Researcher: The nanobody covers a mostly helical surface of a helix-turn-helix protein from Alcaligenaceae, along with a neighbouring loop.

The target sequence is: MAEKKKSPEKGAVAGRRTANSTPIFTGTRSPRHVRVLQALMVLRKLTREELDRVAGASNGPDVVRQLRGKGLAVPCNLLPRIDRDGRPCEVGEYSLTPADRRAIVGWLKRQMLVEAGS

The starting nanobody, numbered sequentially rather than by an antibody scheme, is: QVQLQESGGGLVQAGGSLRLSCAVSGITFIINDMYWYRQAPGKQRELVAIIIDSTYTLYADSAKGRFTISRDNTKNTVYLQMDNLKPEDTAVYYCNAYYGSRFYWGQGTQVTVSS

Computed backbone of the complex, before any changes:
């Protein structure tokens, strides 16, 4: 007999709601993602202009959307500014939360410790 | 085969300067964005400086105003000029590249800043 089986539906402990939330970040292979994450780890914040330069195209916000789909928060705060022509505008400023930083550090440690130079 | 080789580390008194070099080989003519990291004893490896597209540079707060990353594409070499060094800068310094969906690291060069 199998034994068991009777076992109830499993995982009563594992049946928490967070299992249905956004995924937990485990890494990326995209060069644009890597550049953006490394830049955010170096700087506490990136403006939208810096983000576009780091990502290597005028689609930096799409890179952030992709990273959010992988489980990072990457908040963007809109700051009022005056543009070069004297007109009011808003500038996005991207950053990492402490949880984002922990997830990225964990990923980088796995890459650095296991694959030092190879 | 991509290879990175750091050099220029050593022992220096606080307030002094060092220039680190990272020679990159195995990438025939394309030098990707280049990074300098450091790892102090008992601490996590941390990113210090980035150079993108040969001219766009970013620095950690701990490095701003004291460190300068630069590159010479004709020599496939990246530099980290470190000025006004502090004992807290003591670490193994690594250059890093992300190429072909992989991270590449050098062996590191030790920088020791005595007070």
């Amino acid at each position: 007999m199998a034994e068991k089986k009777k076992s109830p539906e499993k995982g009563a402990v594992a049946g928490r709601r967070t299992a249905n939330s956004t995924p937990i970040f485990t890494g990326t292979r995209s060069p644009r993602h890597v550049r953006v994450l490394q830049a955010l780890m170096v700087l506490r914040k990136l403006t939208r202009e810096e983000l576009d330069r780091v990502a290597g195209a005028s689609n930096g916000p799409d890179v952030v959307r992709q990273l959010r789909g992988k489980g990072l928060a990457v908040p963007c705060n809109l700051l009022p500014r005056i543009d070069r022509d004297g007109r009011p505008c808003e500038v996005g400023e991207y950053s990492l939360t402490p949880a984002d930083r922990r997830a990225i550090v964990g990923w980088l440690k796995r890459q650095m410790l296991v694959e030092a130079g190879s | 085969q991509v290879q990175l080789q750091e050099s220029g580390g050593g022992l220096v008194q606080a307030g002094g300067s060092l220039r680190l070099s990272c020679a990159v080989s195995g990438i025939t003519f394309i030098i990707n964005d280049m990074y300098w990291y450091r790892q102090a004893p008992g601490k996590q490896r941390e990113l210090v400086a980035i150079i993108i597209d040969s001219t766009y540079t970013l620095y950690a707060d701990s490095a701003k105003g004291r460190f300068t990353i630069s590159r010479d594409n004709t020599k496939n070499t990246v530099y980290l000029q470190m000025d006004n060094l502090k004992p807290e800068d003591t670490a193994v310094y690594y250059c890093n590249a992300y190429y072909g969906s992989r991270f590449y690291w050098g062996q590191g060069t030790q920088v020791t800043v005595s007070s």

Modeller: All structures and outcomes here are predictions, and none is a measurement. The target offers a loop around Arg29, a helix carrying Val34, Arg35, Gln38 and Val42, a patch at Arg53 and Val54, and a helix bearing Trp107 and Met112.

Researcher: What do Asp33Glu in the binder's CDR1 and Tyr56Phe in CDR2 do together?

Modeller: Predicted binding is greatly reduced. Asp33 forms a salt bridge with target Arg35, and Tyr56 rests on target Arg53 and Val54. With the acid lengthened and the hydroxyl removed, no reliable pose emerges, and neither edit can be singled out.

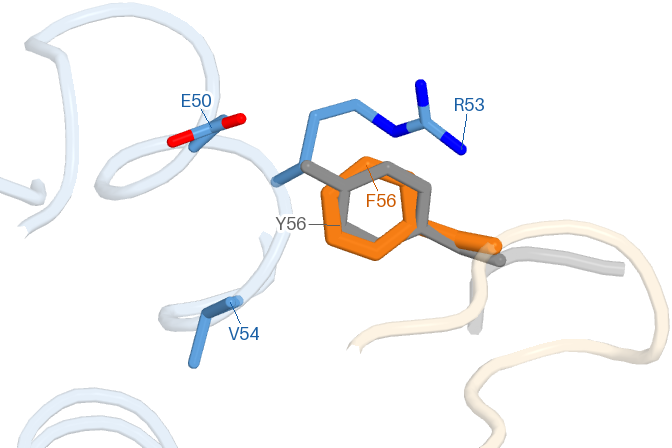
Tyr56Phe is shown near target Glu50, Arg53 and Val54, with the old side chain gray, the new one orange and the target blue. Here and below, any dashes link polar atoms that lie close in one sampled model; some don't hold up in repeat predictions, and the text doesn't count them.

Researcher: And Asp33Asn alone?

Modeller: It is predicted to destabilize the complex. The neutral amide cannot form the salt bridge to target Arg35, which may matter here, though the pose is too uncertain to show new contacts.

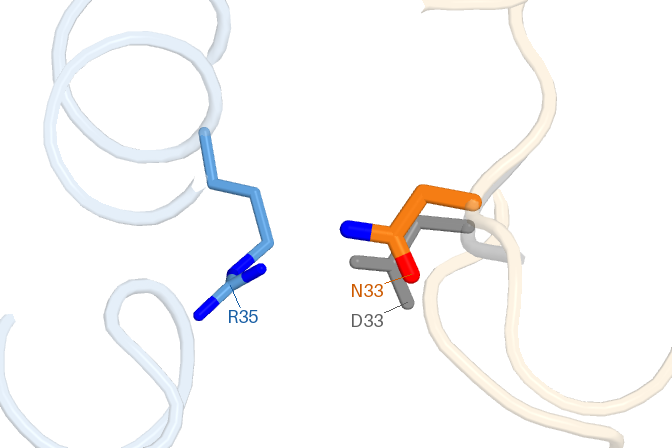
Asp33Asn is shown with target Arg35.

Researcher: What about Asn96Ser in CDR3?

Modeller: Predicted binding is essentially unchanged. The shorter serine gives up the hydrogen bond to target Gln38. Binder Tyr35 loses its own bond to Gln38 and binder Ile50 leaves target Val42, while binder Tyr98 gains a bond to the target's Thr28 backbone. The parent sequence stays.

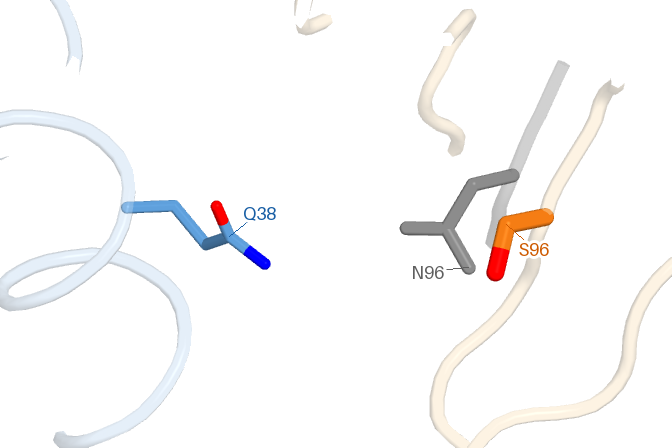
Asn96Ser is shown with target Gln38.

Researcher: How does Tyr98Phe, also in CDR3, fare?

Modeller: It is computed to be favorable and joins the parent sequence. The ring still lies against target Arg29, Pro31 and Val34, although the hydroxyl's bond to the Arg29 backbone goes, as does binder Tyr35's bond to target Gln38. This largely nonpolar site seems to value the ring over the hydroxyl.

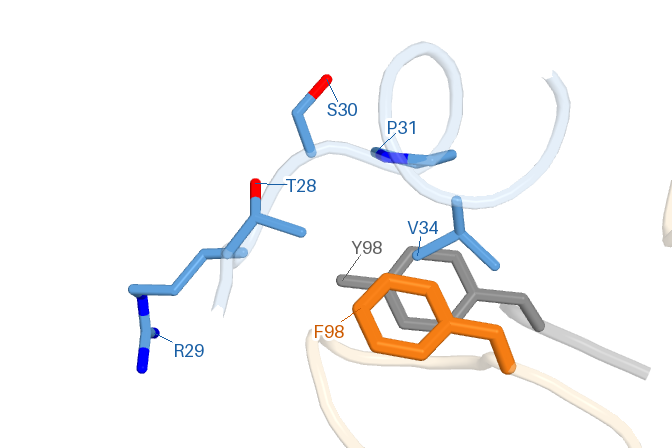
Tyr98Phe is shown among target Thr28, Arg29, Ser30, Pro31 and Val34.

Researcher: Does Tyr59Trp in CDR2 make a difference?

Modeller: Predicted binding is about the same, and the edit is not kept. Either ring only grazes target Val42 and Leu43, so the extra bulk finds little to cover.

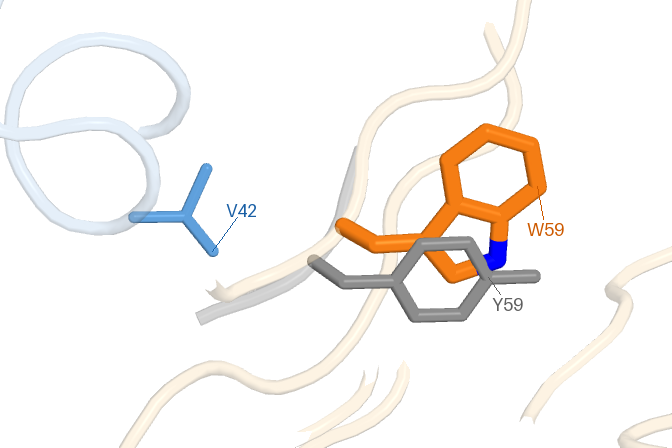
Tyr59Trp is shown with target Val42.

Researcher: What does Asp33Asn do with Phe98 in place?

Modeller: Predicted binding is reduced. Asn33 still touches target Arg35, but the salt bridge is gone and binder Ile52 loses contact with that arginine. Binder Tyr35 and Asn96 gain hydrogen bonds to target Gln38, apparently without making up the loss.

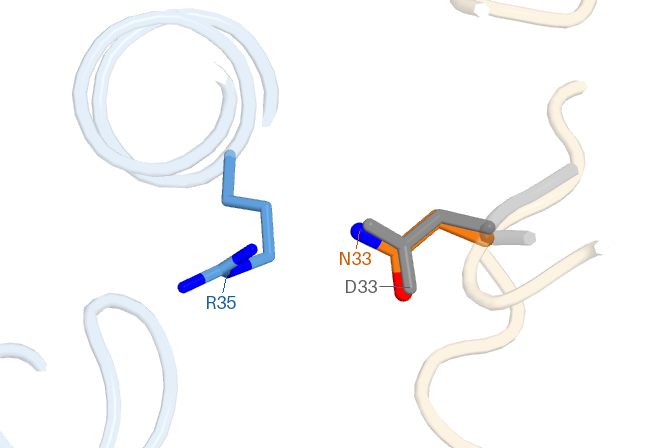
Asp33Asn is shown beside target Arg35.

Researcher: And Ser101Gly in CDR3?

Modeller: This edit is predicted to stabilize the complex and is carried forward. Ser101 touches target Arg29 and hydrogen-bonds to its backbone, whereas glycine only brushes Thr28 and Arg29. Binder Gly100 now bonds to Arg29 through its backbone, perhaps because a more flexible loop can settle differently.

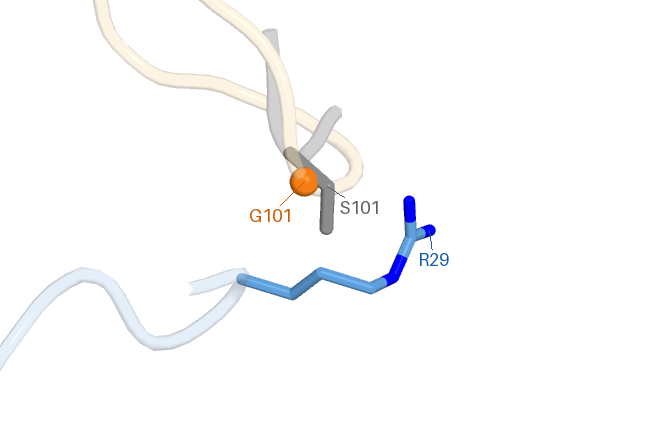
Ser101Gly is shown with target Arg29.

Researcher: Suppose Asp33Asn and Tyr59Trp are combined.

Modeller: The pair is computed to be unfavorable. Asn33 swaps the salt bridge to target Arg35 for a hydrogen bond, and Trp59, like tyrosine, skims target Val42 and Leu43. Either edit could contribute.

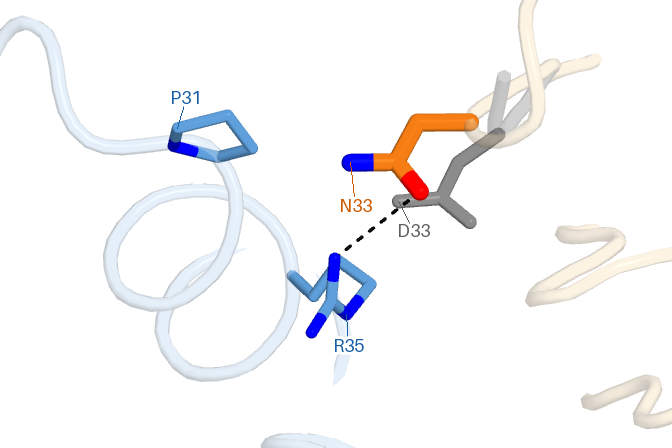
Asp33Asn is shown near target Pro31 and Arg35.

Researcher: Then what about Tyr59Trp alone on this parent sequence?

Modeller: Predicted binding is reduced this time. Contact with target Val42 and Leu43 stays marginal, so the contacts do not explain the drop.

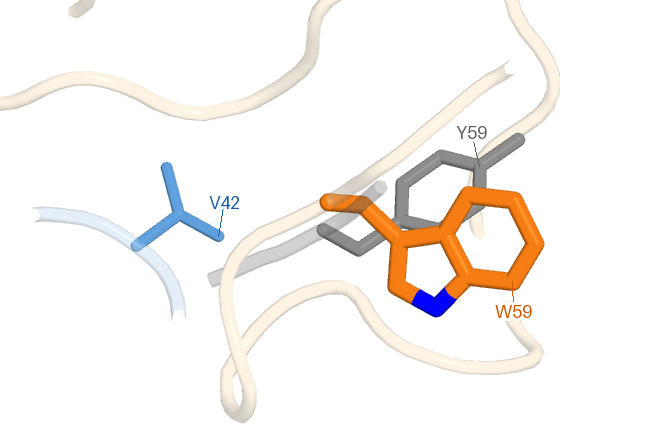
Tyr59Trp is shown beside target Val42.

Researcher: How do Leu58Phe and Tyr59Leu in CDR2 fare?

Modeller: They are predicted to destabilize the complex severely. Phe58 keeps leucine's contacts with target Ala39 and Leu43 and adds Val54, while position 59 remains peripheral. Binder Ile50 also gains contact with target Ala39, and binder Tyr56 a hydrogen bond to target Arg53. These gains leave the result unexplained, and show that more contacts need not mean better predicted binding.

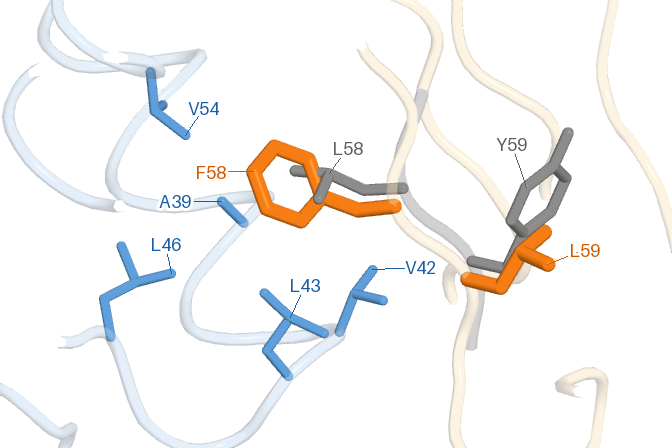
Leu58Phe and Tyr59Leu are shown near target Ala39, Val42, Leu43, Leu46 and Val54.

Researcher: What about Tyr56Gln with Arg102His in CDR3?

Modeller: This candidate is computed to be unfavorable. Gln56 hydrogen-bonds to the side chain and backbone of target Arg53 but loses tyrosine's contact with Val54. Arg102 only brushes target Gln111, and histidine lightly touches Arg29, Gln111 and Glu115. Uncovering the nonpolar valine may be costly, but the edits are not separated.

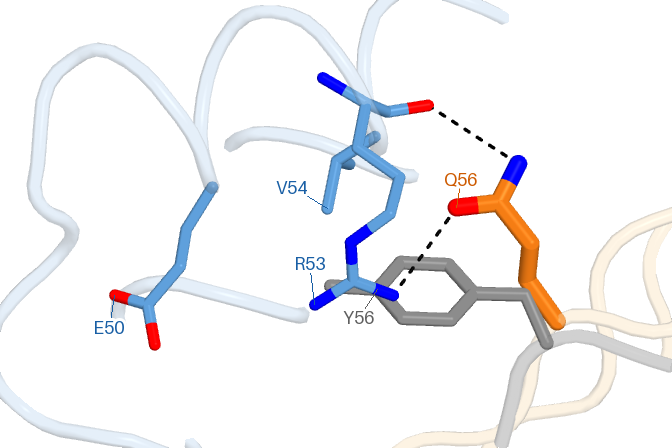
Tyr56Gln is shown near target Glu50, Arg53 and Val54.

Researcher: And Asp33Tyr with Phe103His in CDR3?

Modeller: Predicted binding is sharply reduced, and no dependable pose results. The pair removes the charge facing target Arg35 and puts a more polar ring where Phe103 nestles among target Val34, Trp107, Leu108 and Gln111. Either change could be responsible.

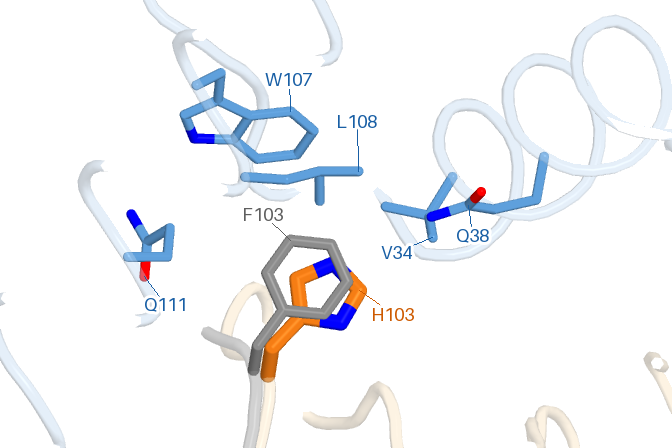
Phe103His, laid onto the earlier design's pose, is shown among target Val34, Gln38, Trp107, Leu108 and Gln111.

Researcher: What happens with Phe98Leu?

Modeller: It is predicted to destabilize the complex strongly. In the parent sequence, Phe98 spans target Arg29, Ser30, Pro31, Val34 and Trp107, while the leucine candidate has no trustworthy pose. Hydrophobicity alone seems insufficient, and the site probably needs a broad, flat ring.

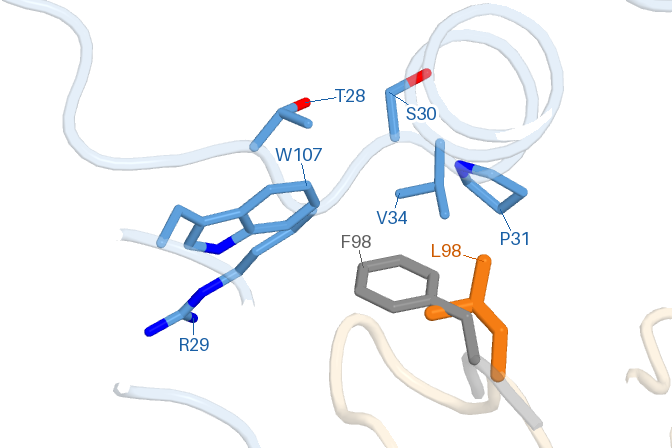
Phe98Leu is shown among target Thr28, Arg29, Ser30, Pro31, Val34 and Trp107.

Researcher: How about Phe98Ile with Tyr35Phe in CDR1?

Modeller: Together they are computed to be highly unfavorable, with the binder's placement left uncertain. Binder Tyr35, which lies against target Gln38, loses its hydroxyl, and position 98 again loses its ring. That fits the leucine result, although Tyr35Phe may contribute.

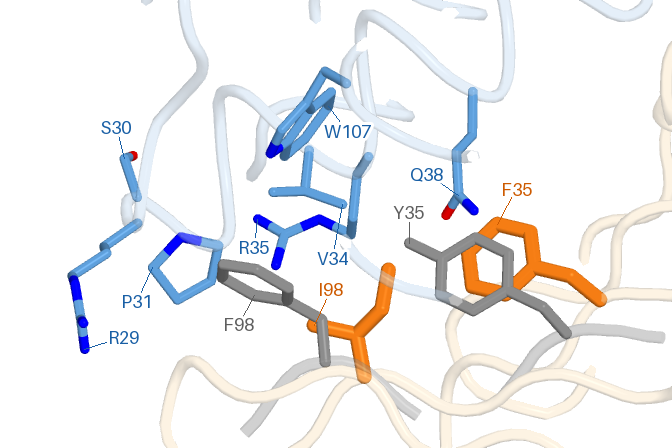
Phe98Ile and Tyr35Phe are shown near target Arg29, Pro31, Val34, Arg35, Gln38 and Trp107.

Researcher: What does Gly101Leu do?

Modeller: Predicted binding is roughly unchanged, so glycine stays. Leucine makes fuller contact with target Arg29, but binder Gly100 loses its bond to that residue, binder Phe98 leaves target Trp107, and binder Tyr56 leaves target Val54. Gains and losses may cancel, so glycine's flexibility does not look essential.

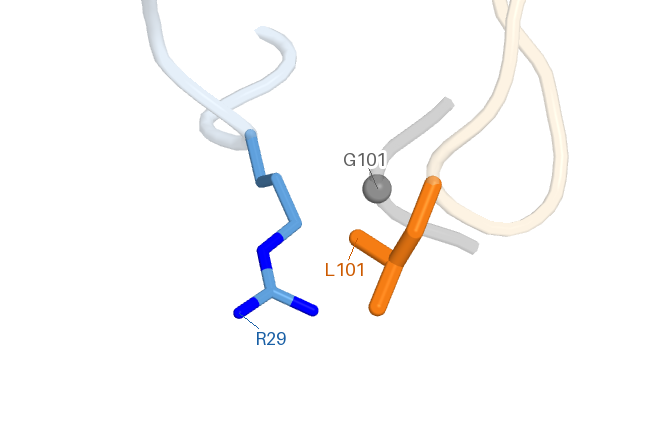
Gly101Leu is shown with target Arg29.

Researcher: And Asp33Asn together with Tyr35Thr?

Modeller: Predicted binding is improved, and both edits enter the parent sequence. Asn33 touches target Arg35 without a salt bridge, and the small Thr35 scarcely reaches target Gln38, where tyrosine rests. Binder Asn96 gains a hydrogen bond to Gln38, and binder Phe103's backbone gains one to target Gln111. Removing the bulky ring may let CDR3 settle better. Asp33Asn is unfavorable in the earlier candidates, but Tyr35Thr is never seen alone, so the credit belongs to the pair.

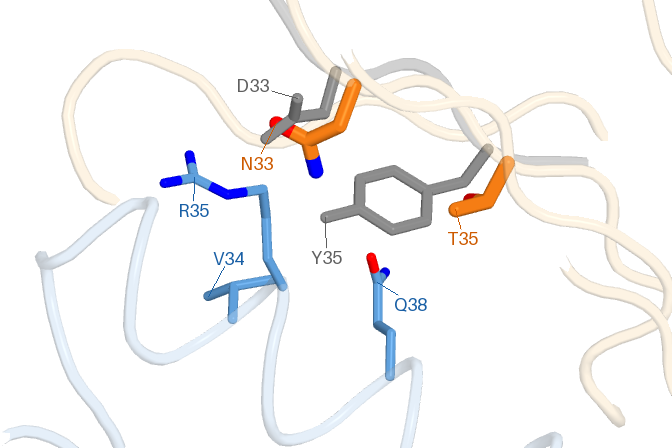
Asp33Asn and Tyr35Thr are shown near target Val34, Arg35 and Gln38.

Researcher: What about Gly101Val and Tyr104Gly in CDR3?

Modeller: Predicted binding is greatly reduced, with no convincing pose. Gly101 only grazes target Thr28, Arg29 and Gln111, and Tyr104 has no lasting target contact. A branched valine or the loss of the tyrosine might alter the loop's shape, but the contacts cannot say.

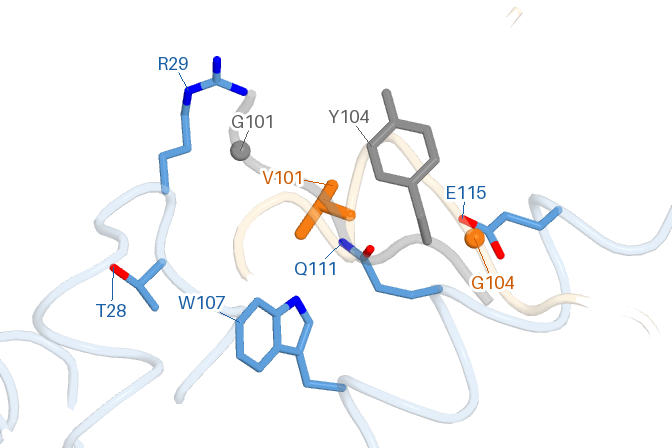
Gly101Val and Tyr104Gly, laid onto the earlier design's pose, are shown with target Thr28, Arg29, Trp107, Gln111 and Glu115.

Researcher: And Thr57Ile in CDR2?

Modeller: It is computed to be unfavorable and is dropped. Neither side chain stays in contact with the target, yet binder Asn33 loses target Arg35, binder Ile52 loses target Val54, and binder Tyr37 loses its hydrogen bond to target Gln38. The effect seems indirect, perhaps through a shift in CDR2.

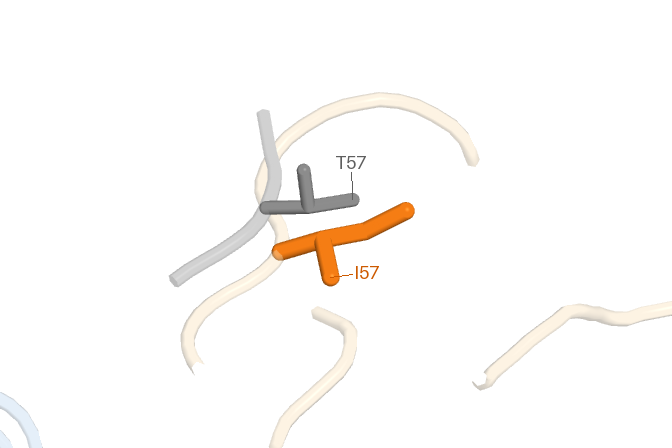
Thr57Ile is shown with no target residue close enough to draw.

Researcher: Which design is best overall?

Modeller: The one carrying Asp33Asn, Tyr35Thr, Tyr98Phe and Ser101Gly. Its predicted binding is greatly improved over the start, and its interface is modelled with confidence.

Its sequence is: QVQLQESGGGLVQAGGSLRLSCAVSGITFIINNMTWYRQAPGKQRELVAIIIDSTYTLYADSAKGRFTISRDNTKNTVYLQMDNLKPEDTAVYYCNAFYGGRFYWGQGTQVTVSS

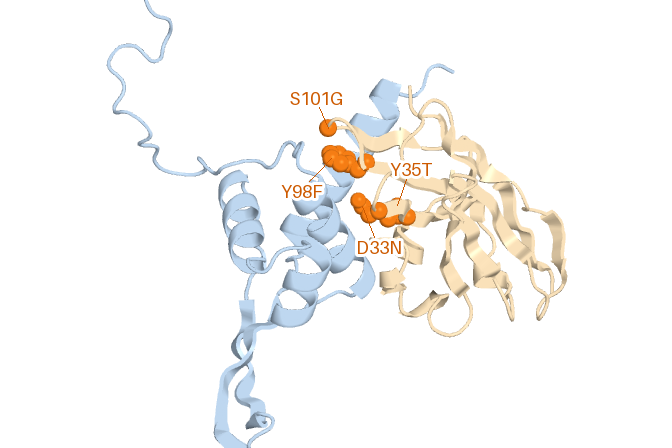
The final complex is shown with the target pale blue, the binder pale orange and the side chains that differ from the start as orange spheres.

Researcher: What does this target want from a binder?

Modeller: The predictions favor aromatic cover around target Val34 and Trp107, supplied by binder Phe98 and Phe103. The evidence is clearest at 98, where phenylalanine beats both tyrosine and leucine. Binder Leu47, Ile50, Ile52, Tyr56 and Leu58 cover the surface from target Arg35 to Val54, while binder Arg45 and Trp105 meet target Met112, though most of these are not varied individually.

Polar partners complete the modelled interface. Binder Tyr37 and Asn96 hydrogen-bond to target Gln38, although serine is tolerated at 96, and binder Arg102 forms a salt bridge with target Glu115. Glycine or leucine suits binder position 101, beside target Arg29. Opposite target Arg35, aspartate is favored at 33 while the binder keeps Tyr35, but asparagine paired with the small Thr35 does better.

The predictions argue against losing the ring at binder position 98, adding bulk at 59, or combining Phe58 with Leu59. They also warn against treating positions such as 57 as free to change just because they do not touch the target.